The target is pyridoxamine 5'-phosphate oxidase from Geodermatophilaceae.

Target sequence: MTPAEGERRVDVLDEAECRALLAASSLARVAFTEGAMPAIQPASFGMSGNDLVISSGLDSGMVAGSRGAVLAFEVDDYDVGARTGWSVTVIGPSRLISDPSRVTALDALGIAPWVPATTRCYIALHMTVVRGRRISSLEAIDSGRPPPYTDPAQDPRMPH

Starting minibinder sequence: SELKLKKQMKAILKALRKRKKVKEENPGKDLKAVYDQIYADLAKDLRKIGAPQASVKLIVGVVSSL

Structure prediction before any mutation:
Amino acid sequence: MTPAEGERRVDVLDEAECRALLAASSLARVAFTEGAMPAIQPASFGMSGNDLVISSGLDSGMVAGSRGAVLAFEVDDYDVGARTGWSVTVIGPSRLISDPSRVTALDALGIAPWVPATTRCYIALHMTVVRGRRISSLEAIDSGRPPPYTDPAQDPRMPH
Amino acid sequence: SELKLKKQMKAILKALRKRKKVKEENPGKDLKAVYDQIYADLAKDLRKIGAPQASVKLIVGVVSSL
């Protein structure tokens, strides 16, 4: 039996874990509406307090569809072969940040757009609803040494 | 407007709280029909607030996938 065929575990991530995963990520997918149609676009982002700061341009469909709107936002990191990994979804209110002094301040986050924009701006998405899940393979977790051993000093888990 | 956006978020949070409460009160039960009614009520609330129809469909779709 291969690890991909073993029993799987789905864990609901708490908000602290979700925020740590978002903080360690730089690319997301943003869901919005444009011209009465749903749209999804990848976007570079960073975090500032309770906001996700999404890089964009004033001429983009994302800005047109997100001006004063509720947006959905998703980040994931999956191993396709093992069929394990995690995802985090955020739903929140958005606002456009285009004032030059505020744009310049947010440039300090080092967010690089994938496609150059004529006029740079940011979309701030407040993290109101944050939900995450992790898919793990039970057979990938070594349990061949009973009884279970938990040493806090030896815990291999790191936020990043 | 900012008031309409706040009302939309309140409606979303209300739907999620109701879904959580129903799940906690009915462990092990098939709740698909109850969830579908919660999402229908959310869609109705969002339309009353004035959210465009495409936005209502997107929001309800994402909420139901959580």
């Amino acid at each position: 039996m291969t690890p991909a065929e073993g029993e799987r575990r789905v864990d609901v991530l708490d908000e602290a874990e979700c925020r740590a995963l978002l903080a360690a990520s730089s690319l997301a997918r943003v869901a919005f509406t444009e011209g009465a149609m749903p749209a999804i676009q990848p976007a570079s982002f960073g975090m500032s307090g309770n906001d996700l700061v999404i890089s964009s341009g004033l001429d983009s469909g994302m800005v047109a569809g997100s001006r004063g709107a509720v947006l959905a936002f998703e980040v994931d990191d999956y191993d396709v072969g093992a069929r394990t990994g995690w995802s985090v979804t955020v739903i929140g209110p958005s606002r456009l940040i285009s004032d030059p002094s505020r744009v310049t301040a947010l440039d300090a986050l080092g967010i690089a757009p994938w496609v150059p924009a004529t006029t740079r701006c940011y979309i701030a998405l407040h993290m109101t609803v944050v939900r995450g899940r992790r898919i793990s393979s039970l057979e990938a977790i070594d349990s061949g040494r009973p009884p279970p051993y938990t040493d806090p000093a030896q815990d291999p888990r790191m936020p990043h | 407007s900012e008031l309409k956006l706040k009302k939309q978020m309140k409606a979303i949070l209300k739907a999620l709280r109701k879904r959580k409460k129903v799940k906690e009160e009915n462990p092990g039960k098939d709740l698909k029909a109850v969830y579908d009614q919660i999402y229908a009520d959310l869609a109705k609330d969002l339309r009353k607030i004035g959210a465009p129809q495409a936005s209502v469909k997107l929001i309800v779709g994402v909420v139901s996938s959580l």

All structures and binding outcomes described here are computed predictions, not experimental measurements.

## Step 1: Ala54Leu/Leu66Phe

Ala54Leu/Leu66Phe is predicted to bind far worse than the parent sequence, meaning the best design so far, here the starting one. In the parent, binder Ala54 in helix 3 rests against target Thr33 and Ala36, and the C-terminal Leu66 lies on target Thr89 and Arg131. With both enlarged, the binder cannot be placed reliably. Crowding is plausible, though either mutation could be responsible.

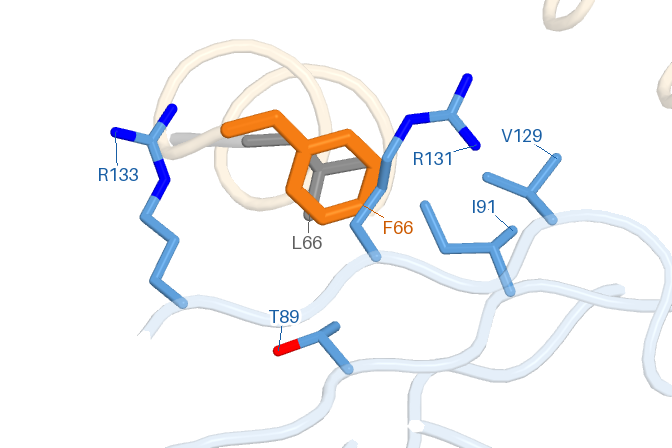
Leu66Phe near target Thr89 and Arg131, with the old side chain in gray, the new one in orange and target residues in blue. In every panel, a dashed line is a polar contact in that particular model; a bond that most other predictions lack is treated as absent in the text.

## Step 2: Gln8Arg

Predicted affinity decreases sharply with Gln8Arg. Binder Gln8, in helix 1, sits against target Val70, whereas arginine only grazes Val70 and Gly68. Binder Leu58 also loses contact with target Thr33. A long, charged side chain may be a poor neighbour for this nonpolar surface, although these modest contact changes do not fully explain so large a drop. Gln8 stays.

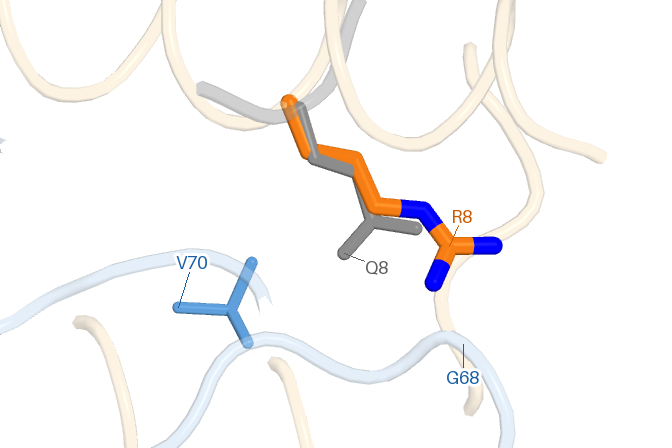
Gln8Arg beside target Gly68 and Val70.

## Step 3: Ser55Ala

Ser55Ala leaves predicted binding essentially unchanged. Binder Ser55, in helix 3, forms a hydrogen bond with target Thr33; alanine lacks the hydroxyl and hardly reaches that residue. The serine's bond therefore seems to add little, perhaps because water serves about as well as a partner. With no gain, the parent sequence is retained.

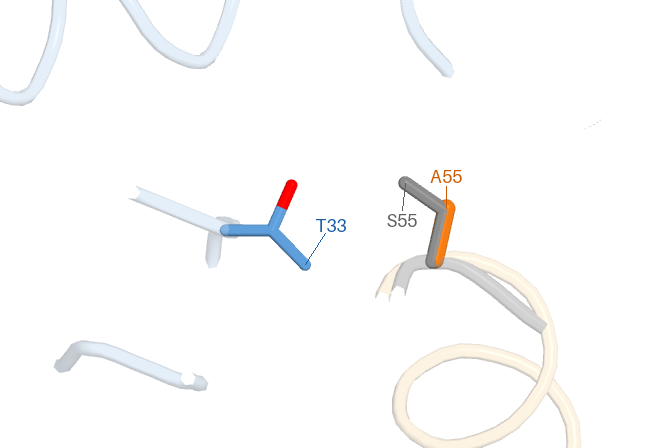
Ser55Ala next to target Thr33.

## Step 4: Leu5Val/Met9Phe

Leu5Val/Met9Phe comes out far behind in the prediction and is dropped. Both positions are in helix 1, where Leu5 covers target Gly68, Ala69, Val70 and Pro93, and Met9 stretches across target Val70, Ile91, Gly92, Pro93 and Thr128. The variant has no dependable bound structure. Valine may be too short, or the rigid phenyl ring unable to follow a surface that flexible methionine fits.

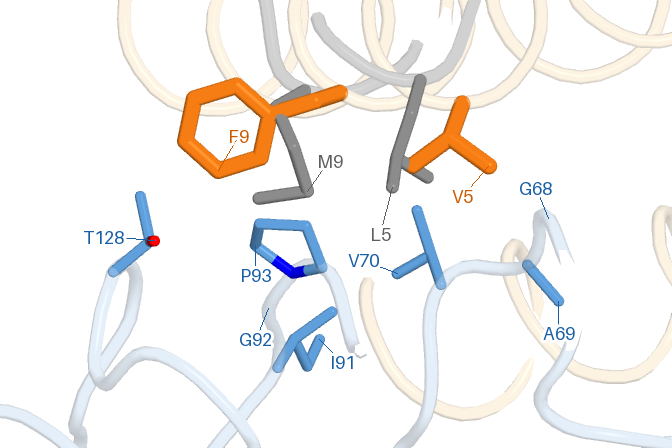
Leu5Val and Met9Phe among target Gly68, Val70, Ile91, Pro93 and Thr128.

## Step 5: Leu5Tyr/Val63Ile

With Leu5Tyr/Val63Ile, the design is predicted to bind much more weakly. Tyrosine brings a large ring and a hydroxyl to the place where binder Leu5 meets the target's Gly68–Ala69 loop, Val70 and Pro93. Binder Val63, in helix 3, only brushes target Ile91 in the parent. Position 5 has more to lose, but the variant's placement is uncertain and the two effects cannot be separated. Neither mutation is kept.

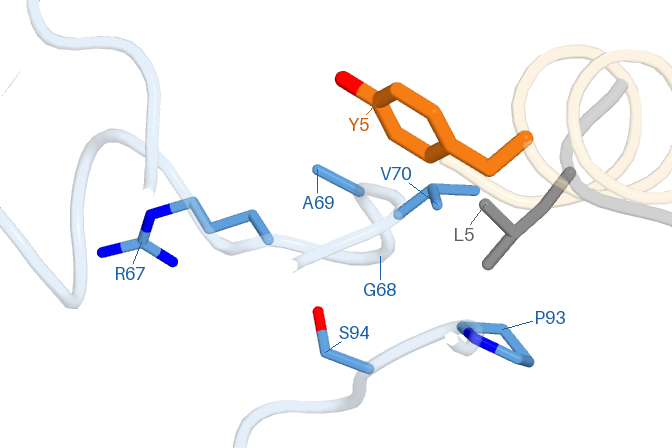
Leu5Tyr with target Gly68, Ala69, Val70 and Pro93.

## Step 6: Met9Val/Ile12His

The modelled interface deteriorates severely with Met9Val/Ile12His, and the parent sequence stands. No trustworthy binding mode emerges. Valine probably cannot span the target surface from Val70 to Thr128 as binder Met9 does. One helical turn along, binder Ile12 lightly touches target Val70, Ile91 and Val129, so histidine would put polar atoms in hydrophobic surroundings.

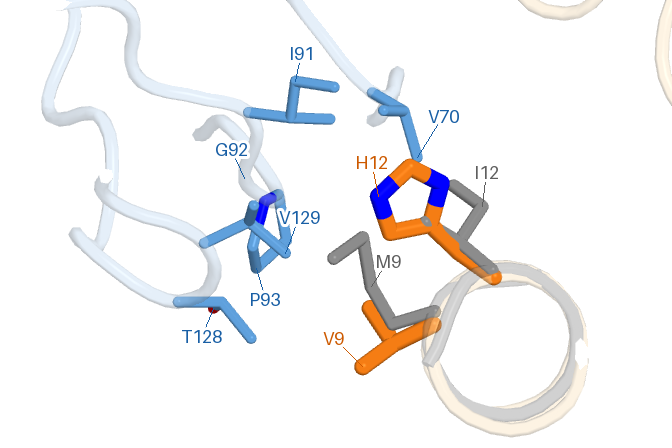
Met9Val and Ile12His laid onto the parent's pose, near target Val70, Ile91, Pro93, Thr128 and Val129.

## Step 7: Leu5Thr/Val62Tyr

Leu5Thr/Val62Tyr brings a large decrease in predicted affinity and is discarded. Threonine is shorter and more polar than binder Leu5, which lies against target Val70 and Pro93. Tyrosine is much bulkier than binder Val62, which nestles from helix 3 against target Ala72 and Ile91. Lost packing and crowding are both possible, but the new contacts are too uncertain to interpret.

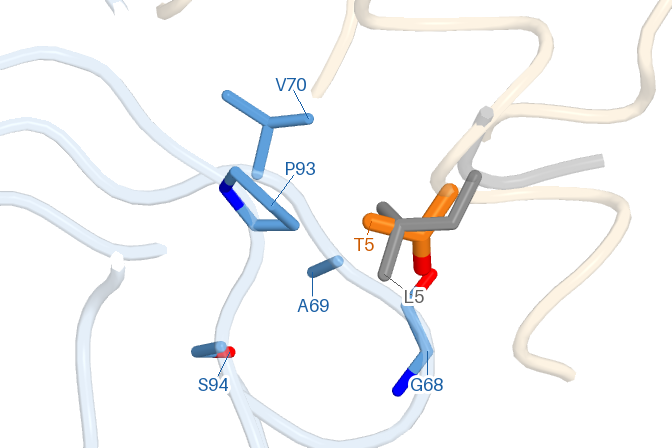
Leu5Thr alongside target Gly68, Ala69, Val70 and Pro93.

## Step 8: Leu58Phe/Leu66Ile

Leu58Phe/Leu66Ile is predicted to bind better and becomes the parent sequence. In helix 3, Leu58 contacts target Ala31, Phe32 and Thr33; the phenyl ring keeps Ala31 and Phe32 and reaches Leu71 on another strand. At the binder's end, Ile66 retains target Thr89 and Arg131 and adds Ile91.

Elsewhere, binder Ile12 settles onto target Val70, and binder Ser55 loses its hydrogen bond to target Thr33, which step 3 suggests is dispensable. Broader hydrophobic packing probably explains the gain, but neither mutation can be credited alone.

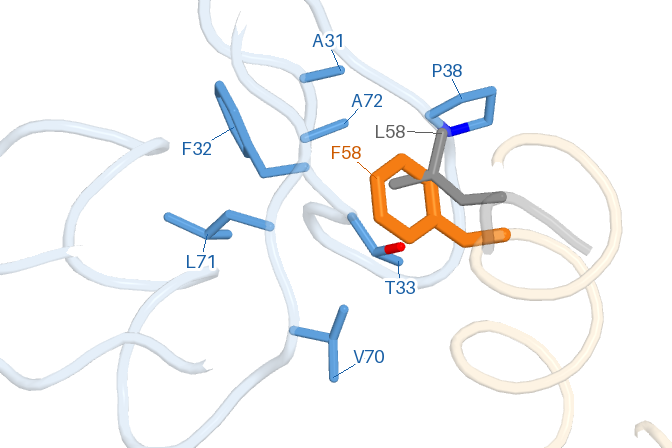
Leu58Phe among target Ala31, Phe32, Thr33, Leu71 and Ala72.

## Step 9: Glu24Ser/Phe58Tyr

Glu24Ser/Phe58Tyr falls far behind the new parent sequence in the prediction and is not kept. Binder Glu24, in helix 1, has no consistent contact with the target, so suspicion falls on position 58. Tyrosine could bury an unpaired hydroxyl where Phe58 meets target Ala31, Phe32 and Leu71. However, the variant finds no reliable placement, and an effect of Glu24Ser on the binder's own helix cannot be excluded.

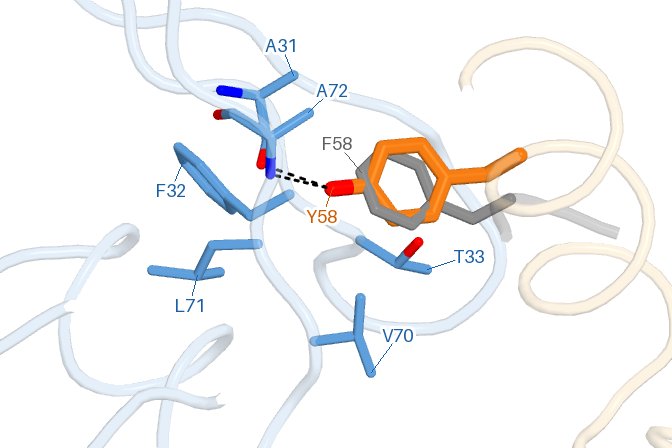
Phe58Tyr near target Ala31, Phe32 and Leu71.

## Step 10: Ser55Gln

Predicted affinity increases with Ser55Gln, which is carried forward. In the parent sequence, binder Ser55 no longer engages the target steadily. Glutamine forms hydrogen bonds with target Thr33 and the backbone of target Val70. Its extra length and its amide, both donor and acceptor, appear to let it bridge parts of the target that serine and alanine are too short to link. As the only mutation, it accounts for the gain.

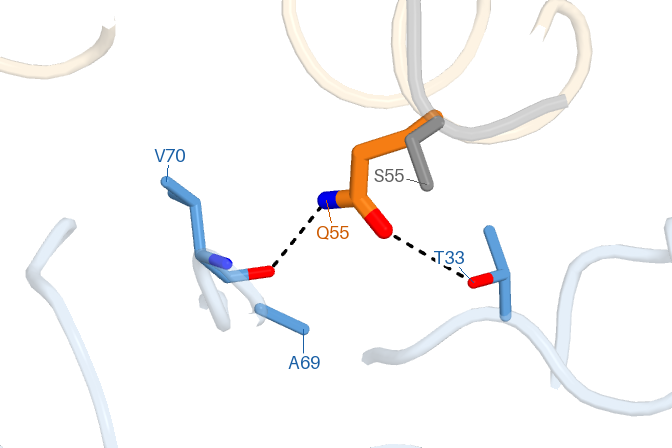
Ser55Gln with target Thr33, Ala69 and Val70.

## Step 11: Ile12Gln/Val62Phe

The Ile12Gln/Val62Phe variant is predicted to bind far worse, leaving the parent sequence in place. Glutamine makes binder position 12 polar where isoleucine leans on target Val70, and phenylalanine adds a ring where binder Val62 fits against target Ala72 and Ile91. The bound arrangement becomes uncertain. This echoes the polar residue at 12 in step 6 and the aromatic at 62 in step 7, though none of these mutations is tested alone.

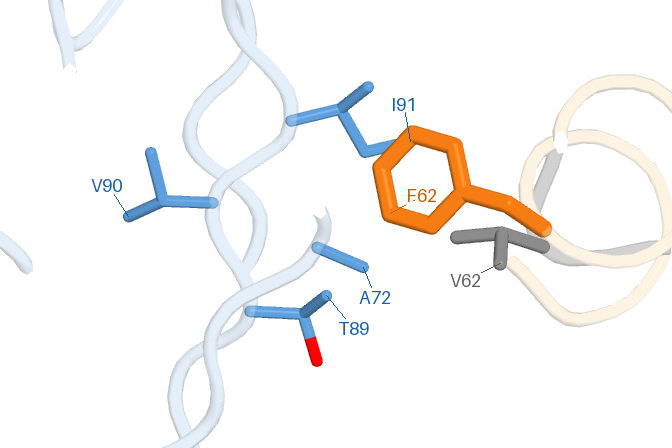
Val62Phe laid onto the parent's pose, beside target Ala72, Thr89 and Ile91.

## Step 12: Gln8Met/Leu13Lys

Gln8Met/Leu13Lys improves the modelled interface, and both mutations enter the parent sequence. Met8 only skims target Val70, as Gln8 does by this stage. Lys13 gives up leucine's packing against target Thr128 for a light touch on Thr128 and Val129. These helix 1 contacts do not explain the result.

The gains appear elsewhere: binder Met9 regains target Ile91, binder Gln55 meets target Ala69, and binder Phe58 reaches target Ala72, while binder Ile12 eases off target Val70. The binder may be seating itself a little differently, through either mutation or both.

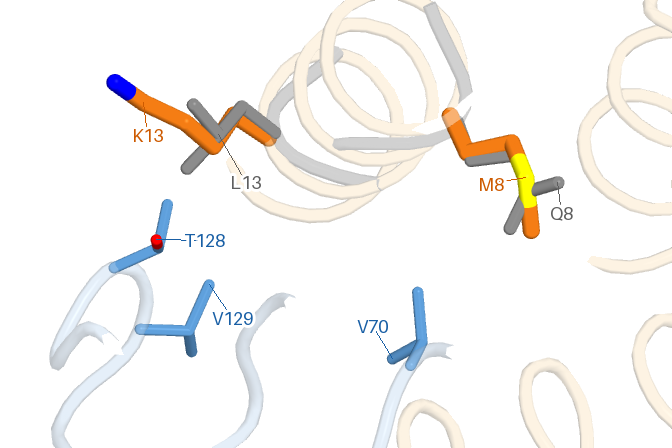
Gln8Met and Leu13Lys near target Val70, Thr128 and Val129.

## Step 13: Lys13Gly/Phe58Trp

Lys13Gly/Phe58Trp is predicted to bind much more weakly and is set aside. Trp58 keeps most of the phenylalanine's packing, adds target Pro38 and forms a hydrogen bond with target Thr33, while binder Met8 closes onto target Val70. Yet binder Gln55 loses its hydrogen bonds to target Thr33 and Val70 and its contact with Ala69, suggesting that the larger ring displaces it. Gly13 has no steady hold on the target and may also destabilize helix 1. Extra contacts at one residue can come at a neighbour's expense.

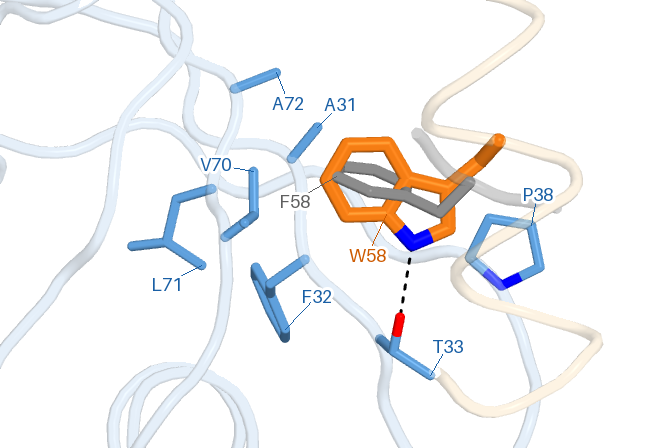
Phe58Trp among target Ala31, Phe32, Thr33, Pro38, Leu71 and Ala72.

## Step 14: Met9Tyr/Ala54Gly

With Met9Tyr/Ala54Gly, predicted affinity decreases steeply, so the parent sequence is unchanged. Tyr9 holds on to target Pro93 and Thr128 but loses methionine's contacts with Val70, Ile91 and Gly92. Gly54 lacks the methyl group that rests on target Ala36, and makes only glancing contact there and at Thr33. Both mutations thin the packing, and glycine may also loosen helix 3.

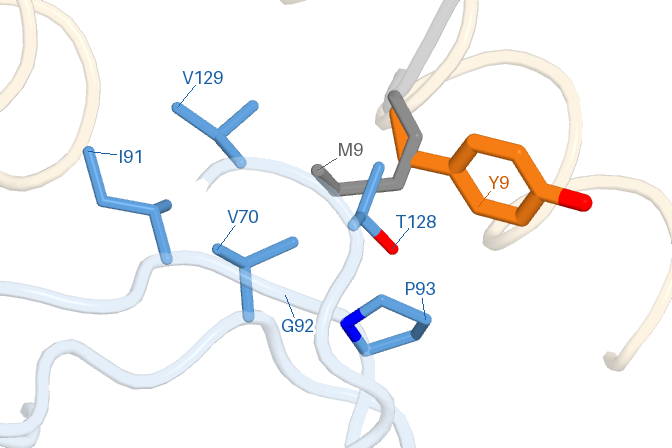
Met9Tyr with target Val70, Ile91, Gly92, Pro93 and Thr128.

## Step 15: Ala54Tyr

Ala54Tyr comes out behind in the prediction, and alanine is retained. Tyrosine lies against target Thr33 as well as Ala36, the alanine's partner. However, binder Gln55 loses its hydrogen bond to the target Val70 backbone, and binder Phe58 loses target Ala72. Bulk here seems to nudge helix 3 away from more useful interactions, which would also fit the result with leucine in step 1.

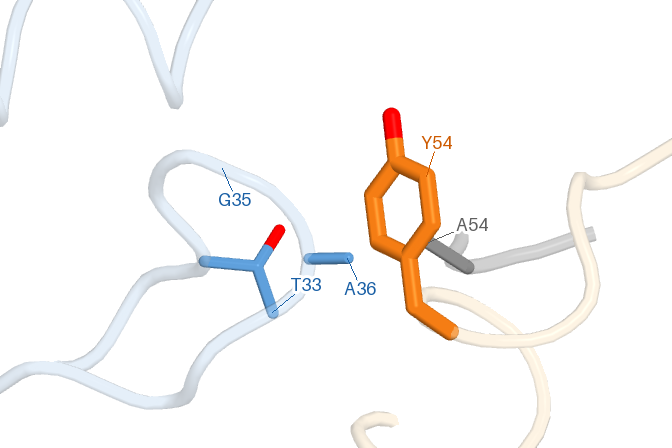
Ala54Tyr beside target Thr33, Gly35 and Ala36.

## Step 16: Ile59Ser/Val63Ser

Ile59Ser/Val63Ser makes the modelled interface deteriorate greatly and is not carried forward. In helix 3 of the parent, Ile59 presses against target Val70, and Val63 lies near target Ile91. The variant yields no credible bound structure. Small, polar serines probably strip hydrophobic cover from these target residues and favor the helix less, though each mutation's share is unknown.

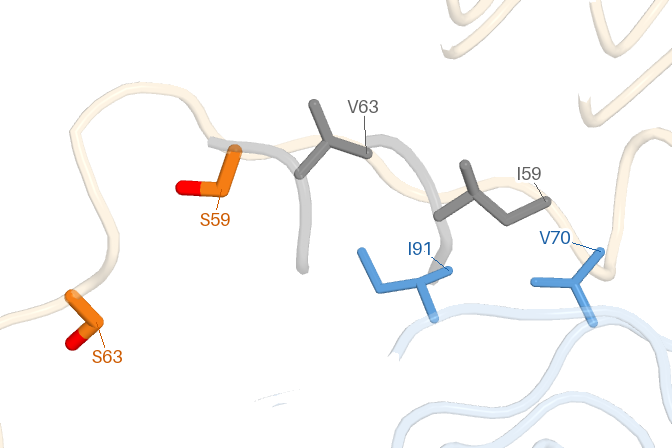
Ile59Ser and Val63Ser laid onto the parent's pose, near target Val70 and Ile91.

## Final design

The best design overall comes from step 12. It carries Gln8Met/Leu13Lys/Ser55Gln/Leu58Phe/Leu66Ile and is predicted to bind far better than the start, with a confidently modelled interface.

Final sequence: SELKLKKMMKAIKKALRKRKKVKEENPGKDLKAVYDQIYADLAKDLRKIGAPQAQVKFIVGVVSSI

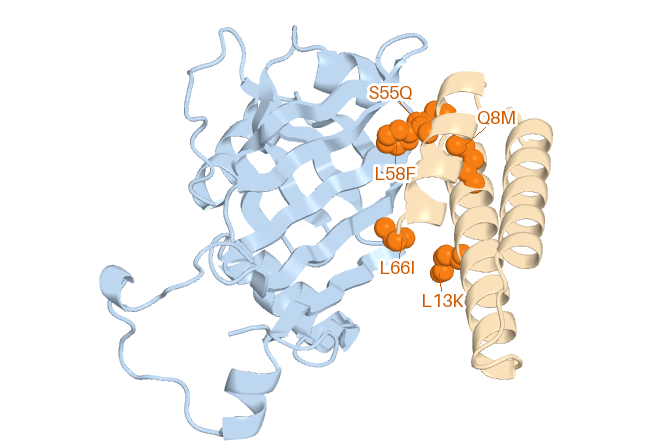
The final complex, with the target in pale blue, the binder in pale orange and side chains that differ from the start as orange spheres.

## What the target wants from a binder

The predictions favor a mostly hydrophobic face, formed by helices 1 and 3, lying across the target's strands. On helix 1, they favor leucine at 5 against target Gly68, Ala69 and Pro93, and flexible methionine at 9 across target Val70, Ile91, Gly92, Pro93 and Thr128. Binder Leu16, never varied, covers target Val129. Met8 and Lys13 are favored as a pair despite little direct contact.

On helix 3, the preferred residues are a small alanine at 54 beside target Ala36, glutamine at 55 bridging target Thr33 and the Val70 backbone, and phenylalanine at 58 against target Ala31–Thr33, Leu71 and Ala72. Branched aliphatic side chains complete the face: Ile59 on target Val70, Val62 on target Ala72 and Ile91, and the terminal Ile66 on target Thr89, Ile91 and Arg131.

The predictions most directly disfavor arginine at 8 and tyrosine at 54, each tested alone. Paired mutations argue less conclusively against shorter or aromatic residues at 5 and 9, polar ones at 12 and 59, aromatics at 62, tyrosine or tryptophan at 58, and new glycines in the contacting helices. Added bulk is disfavored where it costs binder Gln55 its hydrogen bonds.